# Side-chain replacements in a minibinder against the ATP synthase delta subunit

A helical surface that mixes small, greasy and charged side chains poses a double problem: a binder must cover the nonpolar patches closely without stranding the neighbouring charges. Such a surface was the site here, on the delta subunit of the mitochondrial ATP synthase F(1) complex from placental mammals. Structures and outcomes alike came from computational prediction, not measurement.

Target sequence: MVFFSGANVRQVDVPTLTGAFGILASHVPTLQVLRPGLVVVHAEDGTTSKYFVSSGSVTVNADSSVQLLAEEAVTLDMLDLGAAKANLERAQAELSGAADEARRAEVQILIEANEALVKALE

Starting minibinder, 86 residues: SREAMYEKYIEKLREALEVFLGIAEKRMTPAAAERARRRLISMYESARRRLEEMMERGVSAEEGRRELALQIMKMIPALVRIYRQQ

Structure prediction before any mutation:
Amino acid sequence: MVFFSGANVRQVDVPTLTGAFGILASHVPTLQVLRPGLVVVHAEDGTTSKYFVSSGSVTVNADSSVQLLAEEAVTLDMLDLGAAKANLERAQAELSGAADEARRAEVQILIEANEALVKALE
Amino acid sequence: SREAMYEKYIEKLREALEVFLGIAEKRMTPAAAERARRRLISMYESARRRLEEMMERGVSAEEGRRELALQIMKMIPALVRIYRQQ
């Protein structure tokens, strides 16, 4: 259930009970349990990536690598019609490959929900 | 106009809510569907107020559209979680 694993991370802002909390890449490994909310990853090159996560944890390691574990997470970068269509196509491809009936039912929910998102952005 | 675009966004939000409520009714047990309905309506009301606030503050229609997308997208994991827990 690793959603994100990256290197050369300067800082990760995570949602906590008291608000957003910044975790700096340092010599001390840090684990933080997340509330649902926005996670922002700041790379050393100045770029940022934003994710909405339901719940989970983030680990910032001494080597400046980061692992984000979440039950559900979505990227907020490039949230536009093209990204929504790509997500729909991925869900449709997963349906064709799924053998487990419980998994197929879940994927069908994802297809229908993502279709609503695509329609809203058109 | 900017305000006309925000009115369009709020309509699209309501339409997406109706689709999500239909998914819950179709694919979940009655108890799970009721939990999903309460959660989704709460998320809808919060999202609508956010879009109305952005409109009143003069926020661009482009930013409003991105906010619409975010709010609808947040409903998807909420729906799936309730389905999984039924």

The binder initially laid helices 1 and 3 against the target, chiefly along the helix that includes I109, E112, A113 and L121. Every replacement below was in the binder, and each mutant was made from and compared with the running best.

## 1. K12F/I23L/R65A/A69K

Predicted binding was far weaker for K12F/I23L/R65A/A69K, which could not be placed reliably on the target. Binder K12 and R65 had hydrogen-bonded to the target backbone at E122 and L121, which phenylalanine and alanine side chains cannot do. Binder A69 had lain against target L79 and L121, and I23 against I109, E112 and A113. No single replacement could be blamed.

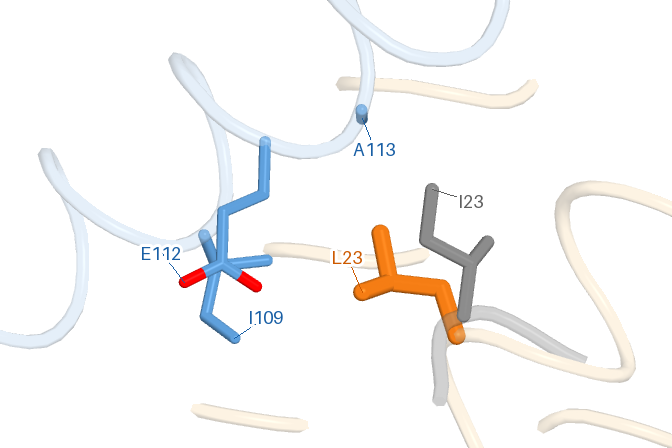
Binder I23L beside target I109, E112 and A113, with the old side chain gray, the new one orange and target residues blue. In every panel, a dashed line is a polar contact in that particular model; the description keeps to bonds found in a majority of the models.

## 2. R27H/A69V/I76N/P77L

The mutant R27H/A69V/I76N/P77L ranked far lower, and its binding mode was uncertain. Binder R27 had formed a salt bridge with target E112, which a shorter, mostly neutral histidine would struggle to keep. Binder I76 had rested on target A113 and N114, where asparagine would offer less nonpolar cover. Either might have mattered, as might the changes at binder A69 and P77, the latter beside target E72.

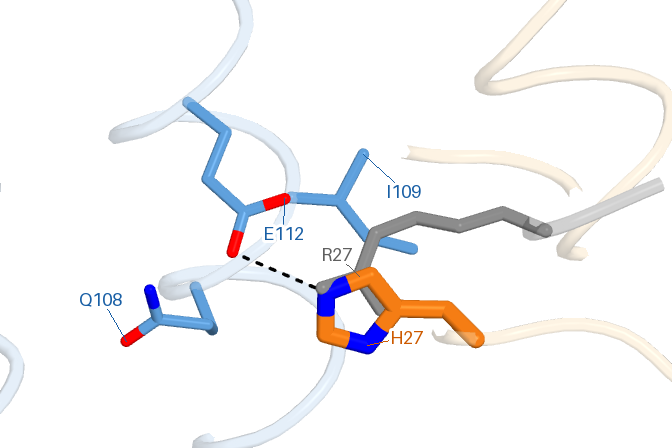
Binder R27H with target Q108, I109 and E112.

## 3. F20W

On its own, F20W was predicted to be damaging. The phenylalanine in helix 1 had covered target A113 and A116, whose methyl groups allow a close approach. No dependable complex emerged with tryptophan, suggesting that its larger ring did not fit.

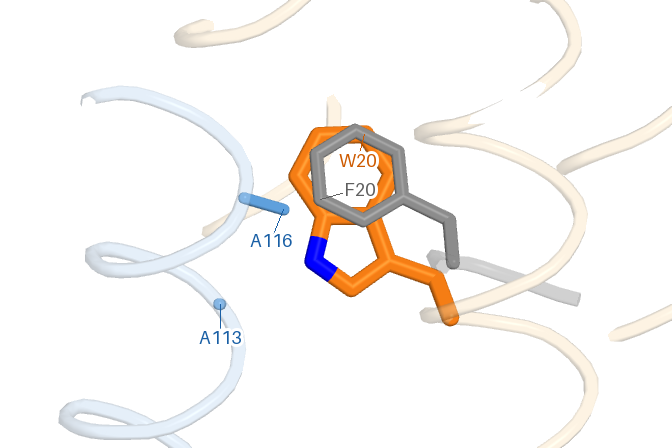
Binder F20W with target A113 and A116.

## 4. F20W/L79D

The pair F20W/L79D was predicted to bind far more weakly, again without a settled position. Binder L79, in helix 3, had contacted target I109. The loss exceeded that for F20W alone, plausibly because aspartate put a charge against a hydrocarbon side chain. The starting design remained the running best.

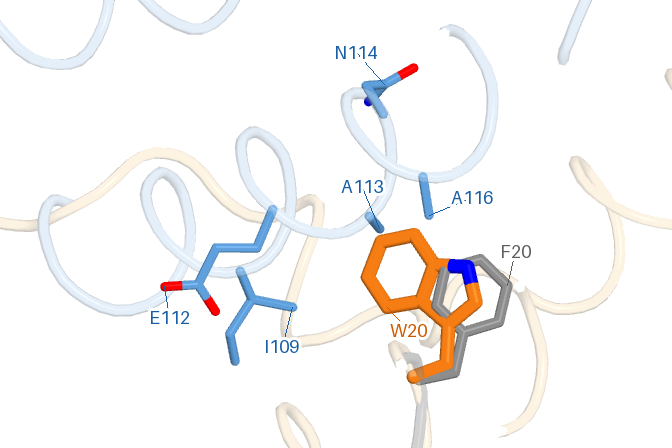
Binder F20W near target I109, E112, A113, N114 and A116, with the mutant laid onto the earlier design's pose.

## 5. A16V/R27Y

A16V/R27Y ranked higher and became the running best. In helix 1, tyrosine exchanged the arginine's salt bridge to target E112 for a hydrogen bond, and its ring extended the packing from Q108 and I109 to A105 and E112. Binder V16 only grazed target A116 and A120, where alanine had made no lasting contact.

Elsewhere, binder Y83 gained contact with target A105 and a hydrogen bond to the A102 backbone, while binder F20 lost A116. Broader coverage probably helped, although neither replacement was tested alone.

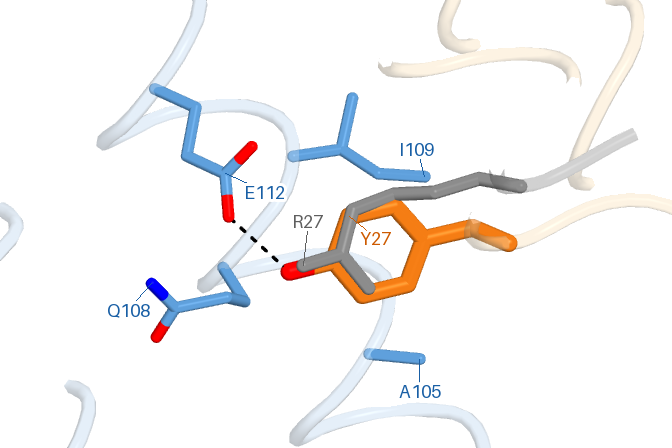
Binder R27Y with target A105, Q108, I109 and E112.

## 6. R39K/R84Q

R39K/R84Q was predicted to be tolerated, leaving the running best unchanged. In helix 2, lysine lost the salt bridge that binder R39 had made with target E72. Binder Q84 still lay against target E106 but replaced a salt bridge with a hydrogen bond. Neither ion pair therefore appeared essential.

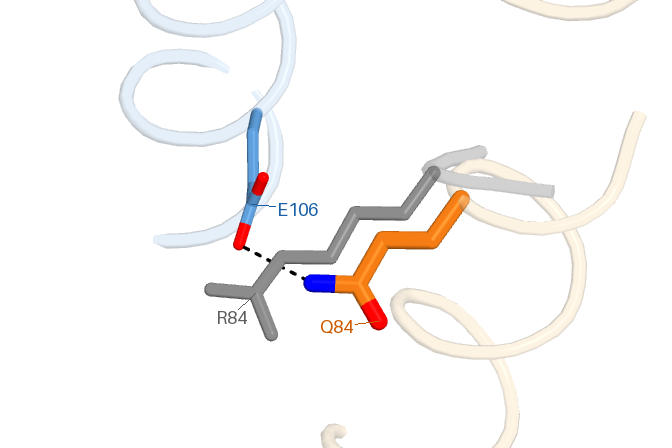
Binder R84Q with target E106.

## 7. I23W/Y83S

The predicted effect of I23W/Y83S was strongly negative, and no credible arrangement was found. Tryptophan added bulk where binder I23 had met target I109, E112 and A113. Serine removed the ring with which binder Y83 had covered target A105, E106 and I109 and reached the A102 backbone. Crowding, lost packing or both may have been responsible.

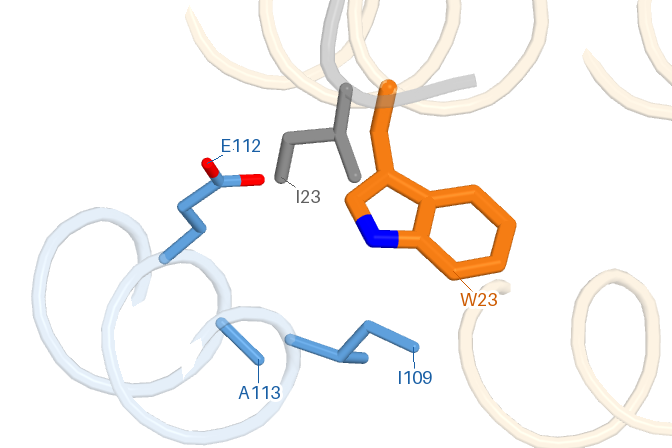
Binder I23W with target I109, E112 and A113.

## 8. I23L

Alone, I23L ranked about level with the running best and was not adopted. Leucine kept contact with target E112 and A113 but not I109, while binder Y27 and M73 lost packing on target E112 and M78, respectively. An aliphatic side chain of equal size apparently sufficed, so the loss in mutant 1 probably arose from its other replacements.

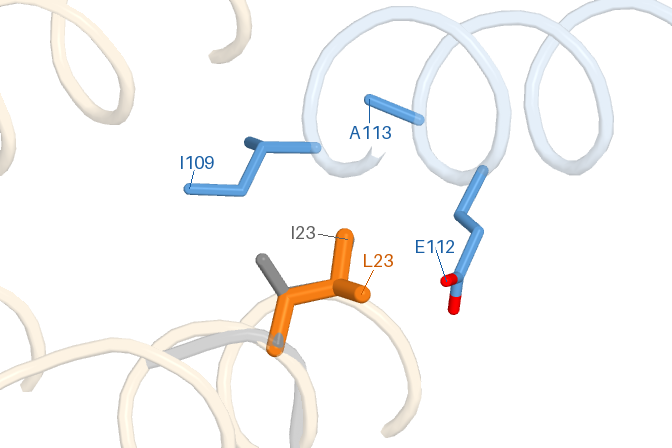
Binder I23L with target I109, E112 and A113.

## 9. R65F

With R65F, predicted binding was stronger, and this mutant became the running best. The arginine in helix 3 had lain against target L121 and hydrogen-bonded to its backbone. Phenylalanine gave up that bond but contacted both target L76 and L121, so nonpolar burial probably outweighed the loss. Binder I76 also reached target L117, and binder K12 traded packing on A120 for a hydrogen bond to its backbone.

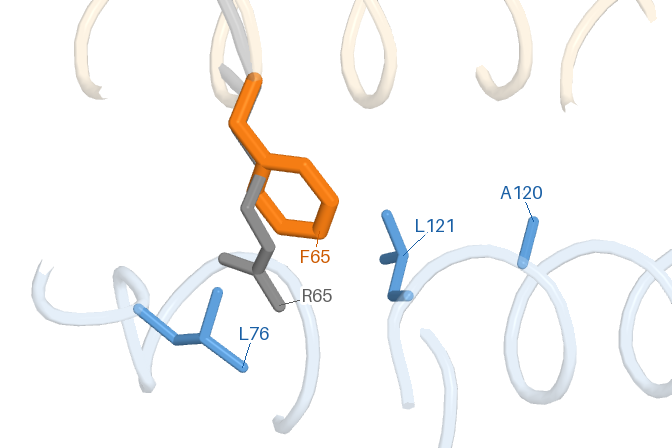
Binder R65F with target L76, A120 and L121, with the old binder laid onto the new pose.

## 10. I23Y

The single replacement I23Y ranked far lower, with no trustworthy placement of the binder. Since leucine had been tolerated, the space against target I109, E112 and A113 seemed suited to a medium aliphatic side chain and too tight for a rigid ring bearing a hydroxyl.

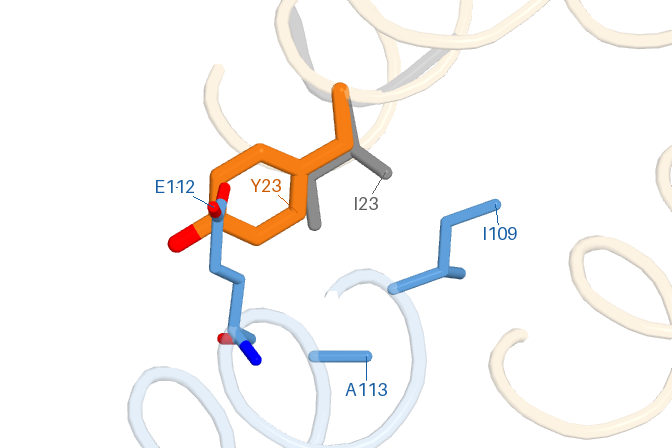
Binder I23Y with target I109, E112 and A113, with the mutant laid onto the earlier design's pose.

## 11. I23F/M73A/V80I/Y83V

I23F/M73A/V80I/Y83V was predicted to be severely damaging, and the complex was poorly defined. A ring again occupied binder position 23. In helix 3, the mutant shortened M73, which had touched target L117, enlarged V80 against target E106 and L110, and removed the ring and hydroxyl of Y83. These contributions could not be separated.

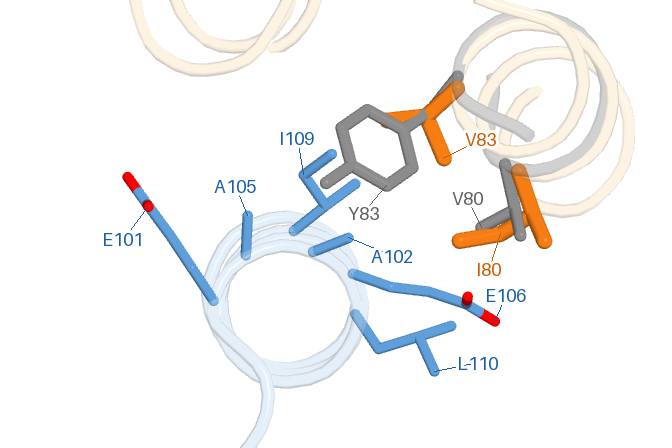
Binder Y83V and V80I near target E101, A102, A105, E106, I109 and L110, with the mutant laid onto the earlier design's pose.

## 12. R48K/F65R/L70A/K74R

R48K/F65R/L70A/K74R was predicted to bind more tightly and was carried forward as the running best. The binder shifted, and the restored R65 regained its packing and backbone hydrogen bond at target L121. It now also formed a salt bridge and a backbone hydrogen bond with target D77, in place of the phenylalanine's contact with L76. Binder K12 packed on target A120 again and M73 reached D80, while binder I76 lost L117.

Binder positions 48, 70 and 74 made no persistent contact immediately before or after the change. Because arginine had previously ranked below phenylalanine, these replacements may have favored a pose that suited it, but none was isolated.

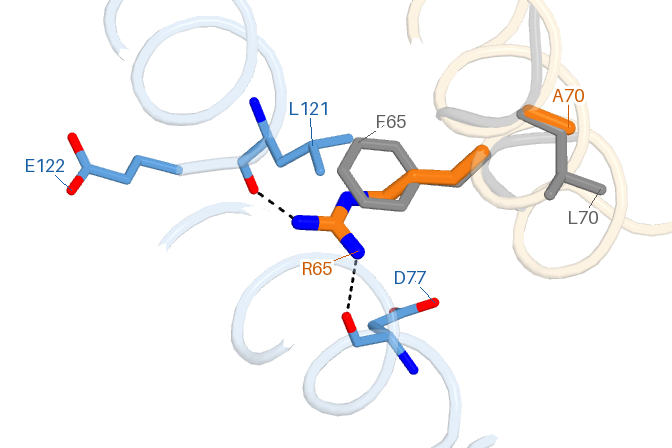
Binder F65R and L70A near target D77, L121 and E122, with the old binder laid onto the new pose.

## 13. K12E/F20L/R66I/I76Q

Predicted binding was much weaker for K12E/F20L/R66I/I76Q, and its position on the target was unresolved. The mutant reversed the charge of binder K12 beside target A120 and removed the salt bridge from binder R66 to target D80. It also shrank F20 and made I76 polar, both of which had covered target A113. Any of these could have contributed.

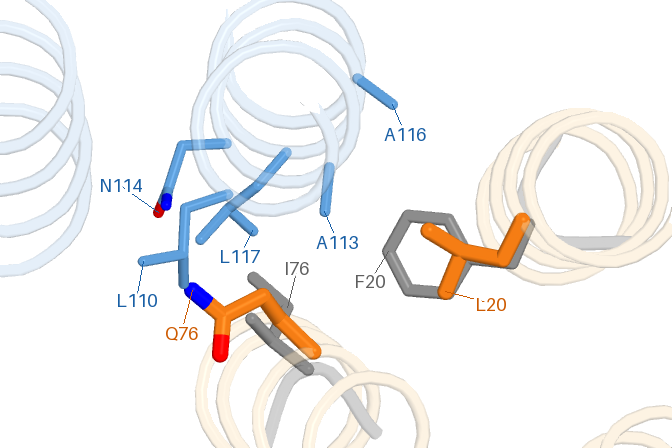
Binder I76Q and F20L near target L110, A113, N114, A116 and L117, with the mutant laid onto the earlier design's pose.

## 14. E63K

The predicted effect of E63K was neutral, so the running best stood. Neither side chain at this helix 3 position engaged the target consistently, which probably explained why the charge reversal mattered so little.

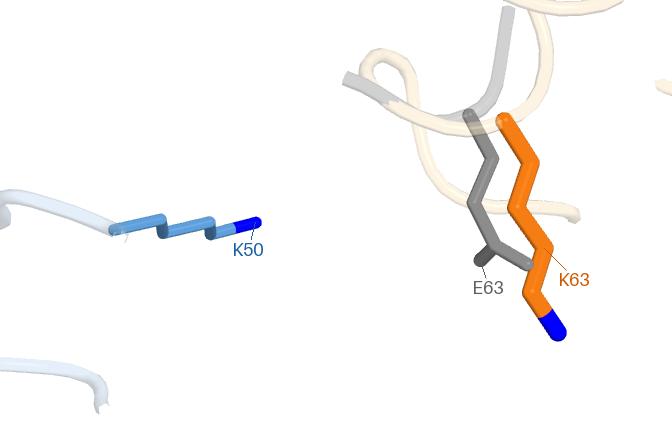
Binder E63K with target K50.

## 15. E62S/E63D

E62S/E63D ranked about the same and was not retained. Serine replaced the like-charge approach of binder E62 to target D77 with a hydrogen bond, and binder D63 formed a salt bridge with target K50. Both changes looked favorable, and the contacts did not explain the absence of a gain.

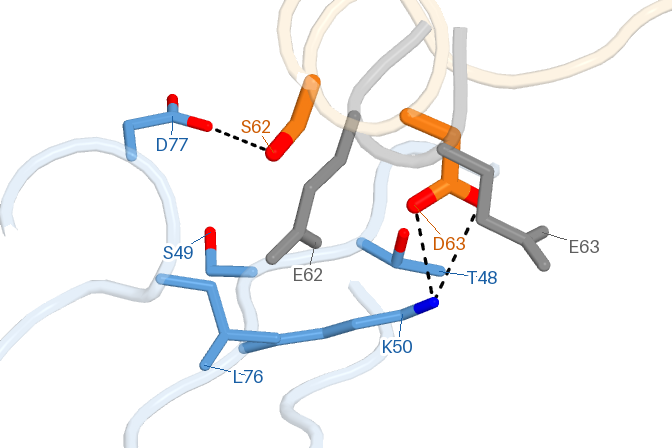
Binder E62S and E63D near target T48, S49, K50, L76 and D77.

## 16. R65K/Y83H

Predicted binding was essentially unchanged by R65K/Y83H, and the running best was kept. Binder K65 preserved the salt bridge to target D77 and the hydrogen bond to the L121 backbone, though not that to the D77 backbone. Binder H83 still covered target A105, E106 and I109 but lost the bond to A102, suggesting that ring packing mattered more than the hydroxyl.

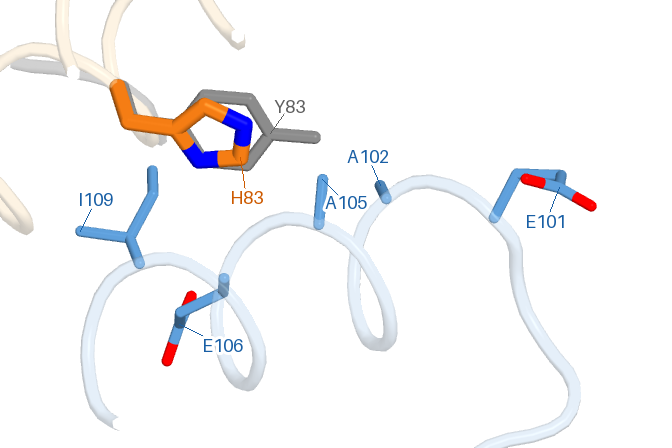
Binder Y83H near target E101, A102, A105, E106 and I109.

## What the predictions favored

The best design overall was mutant 12, which carried A16V/R27Y/R48K/L70A/K74R relative to the start. It ranked far higher than the starting design, and its interface was predicted with confidence.

Final sequence: SREAMYEKYIEKLREVLEVFLGIAEKYMTPAAAERARRRLISMYESAKRRLEEMMERGVSAEEGRRELAAQIMRMIPALVRIYRQQ

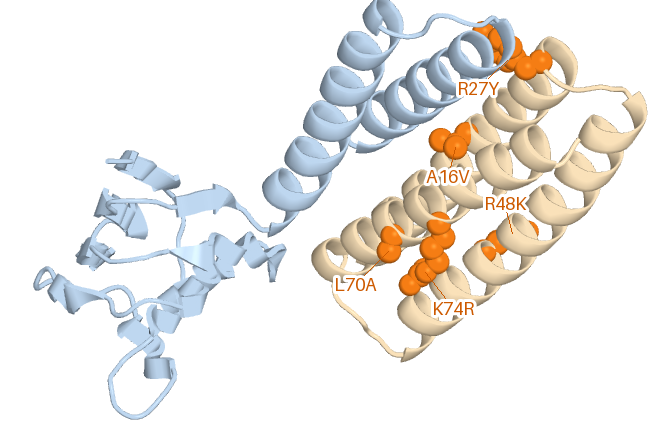
The whole final complex, with the target pale blue, the binder pale orange and side chains that differ from the start as orange spheres.

The predictions favored a closely fitted nonpolar core along target I109, L110, A113, A116 and L117, supplied by binder V19, F20, I23, I72, M73, I76, L79 and V80. Position 23 suited isoleucine or leucine, and position 20 suited phenylalanine over tryptophan. Near target A105, the favored designs carried rings: tyrosine at binder position 27, introduced together with V16, and tyrosine or histidine at 83.

At the other end, binder position 65 packed on target L121, either as phenylalanine or, in the shifted pose, as arginine or lysine paired with D77. Binder K26 and R66 supplied salt bridges to target E112 and D80, whereas charge changes at 39, 62, 63 or 84, where tried, made little predicted difference.

The clearest things to avoid were oversized rings at binder positions 20 and 23. Polar or charged side chains at 76 and 79, and small ones at 83, were also disfavored, although that evidence came only from combined replacements.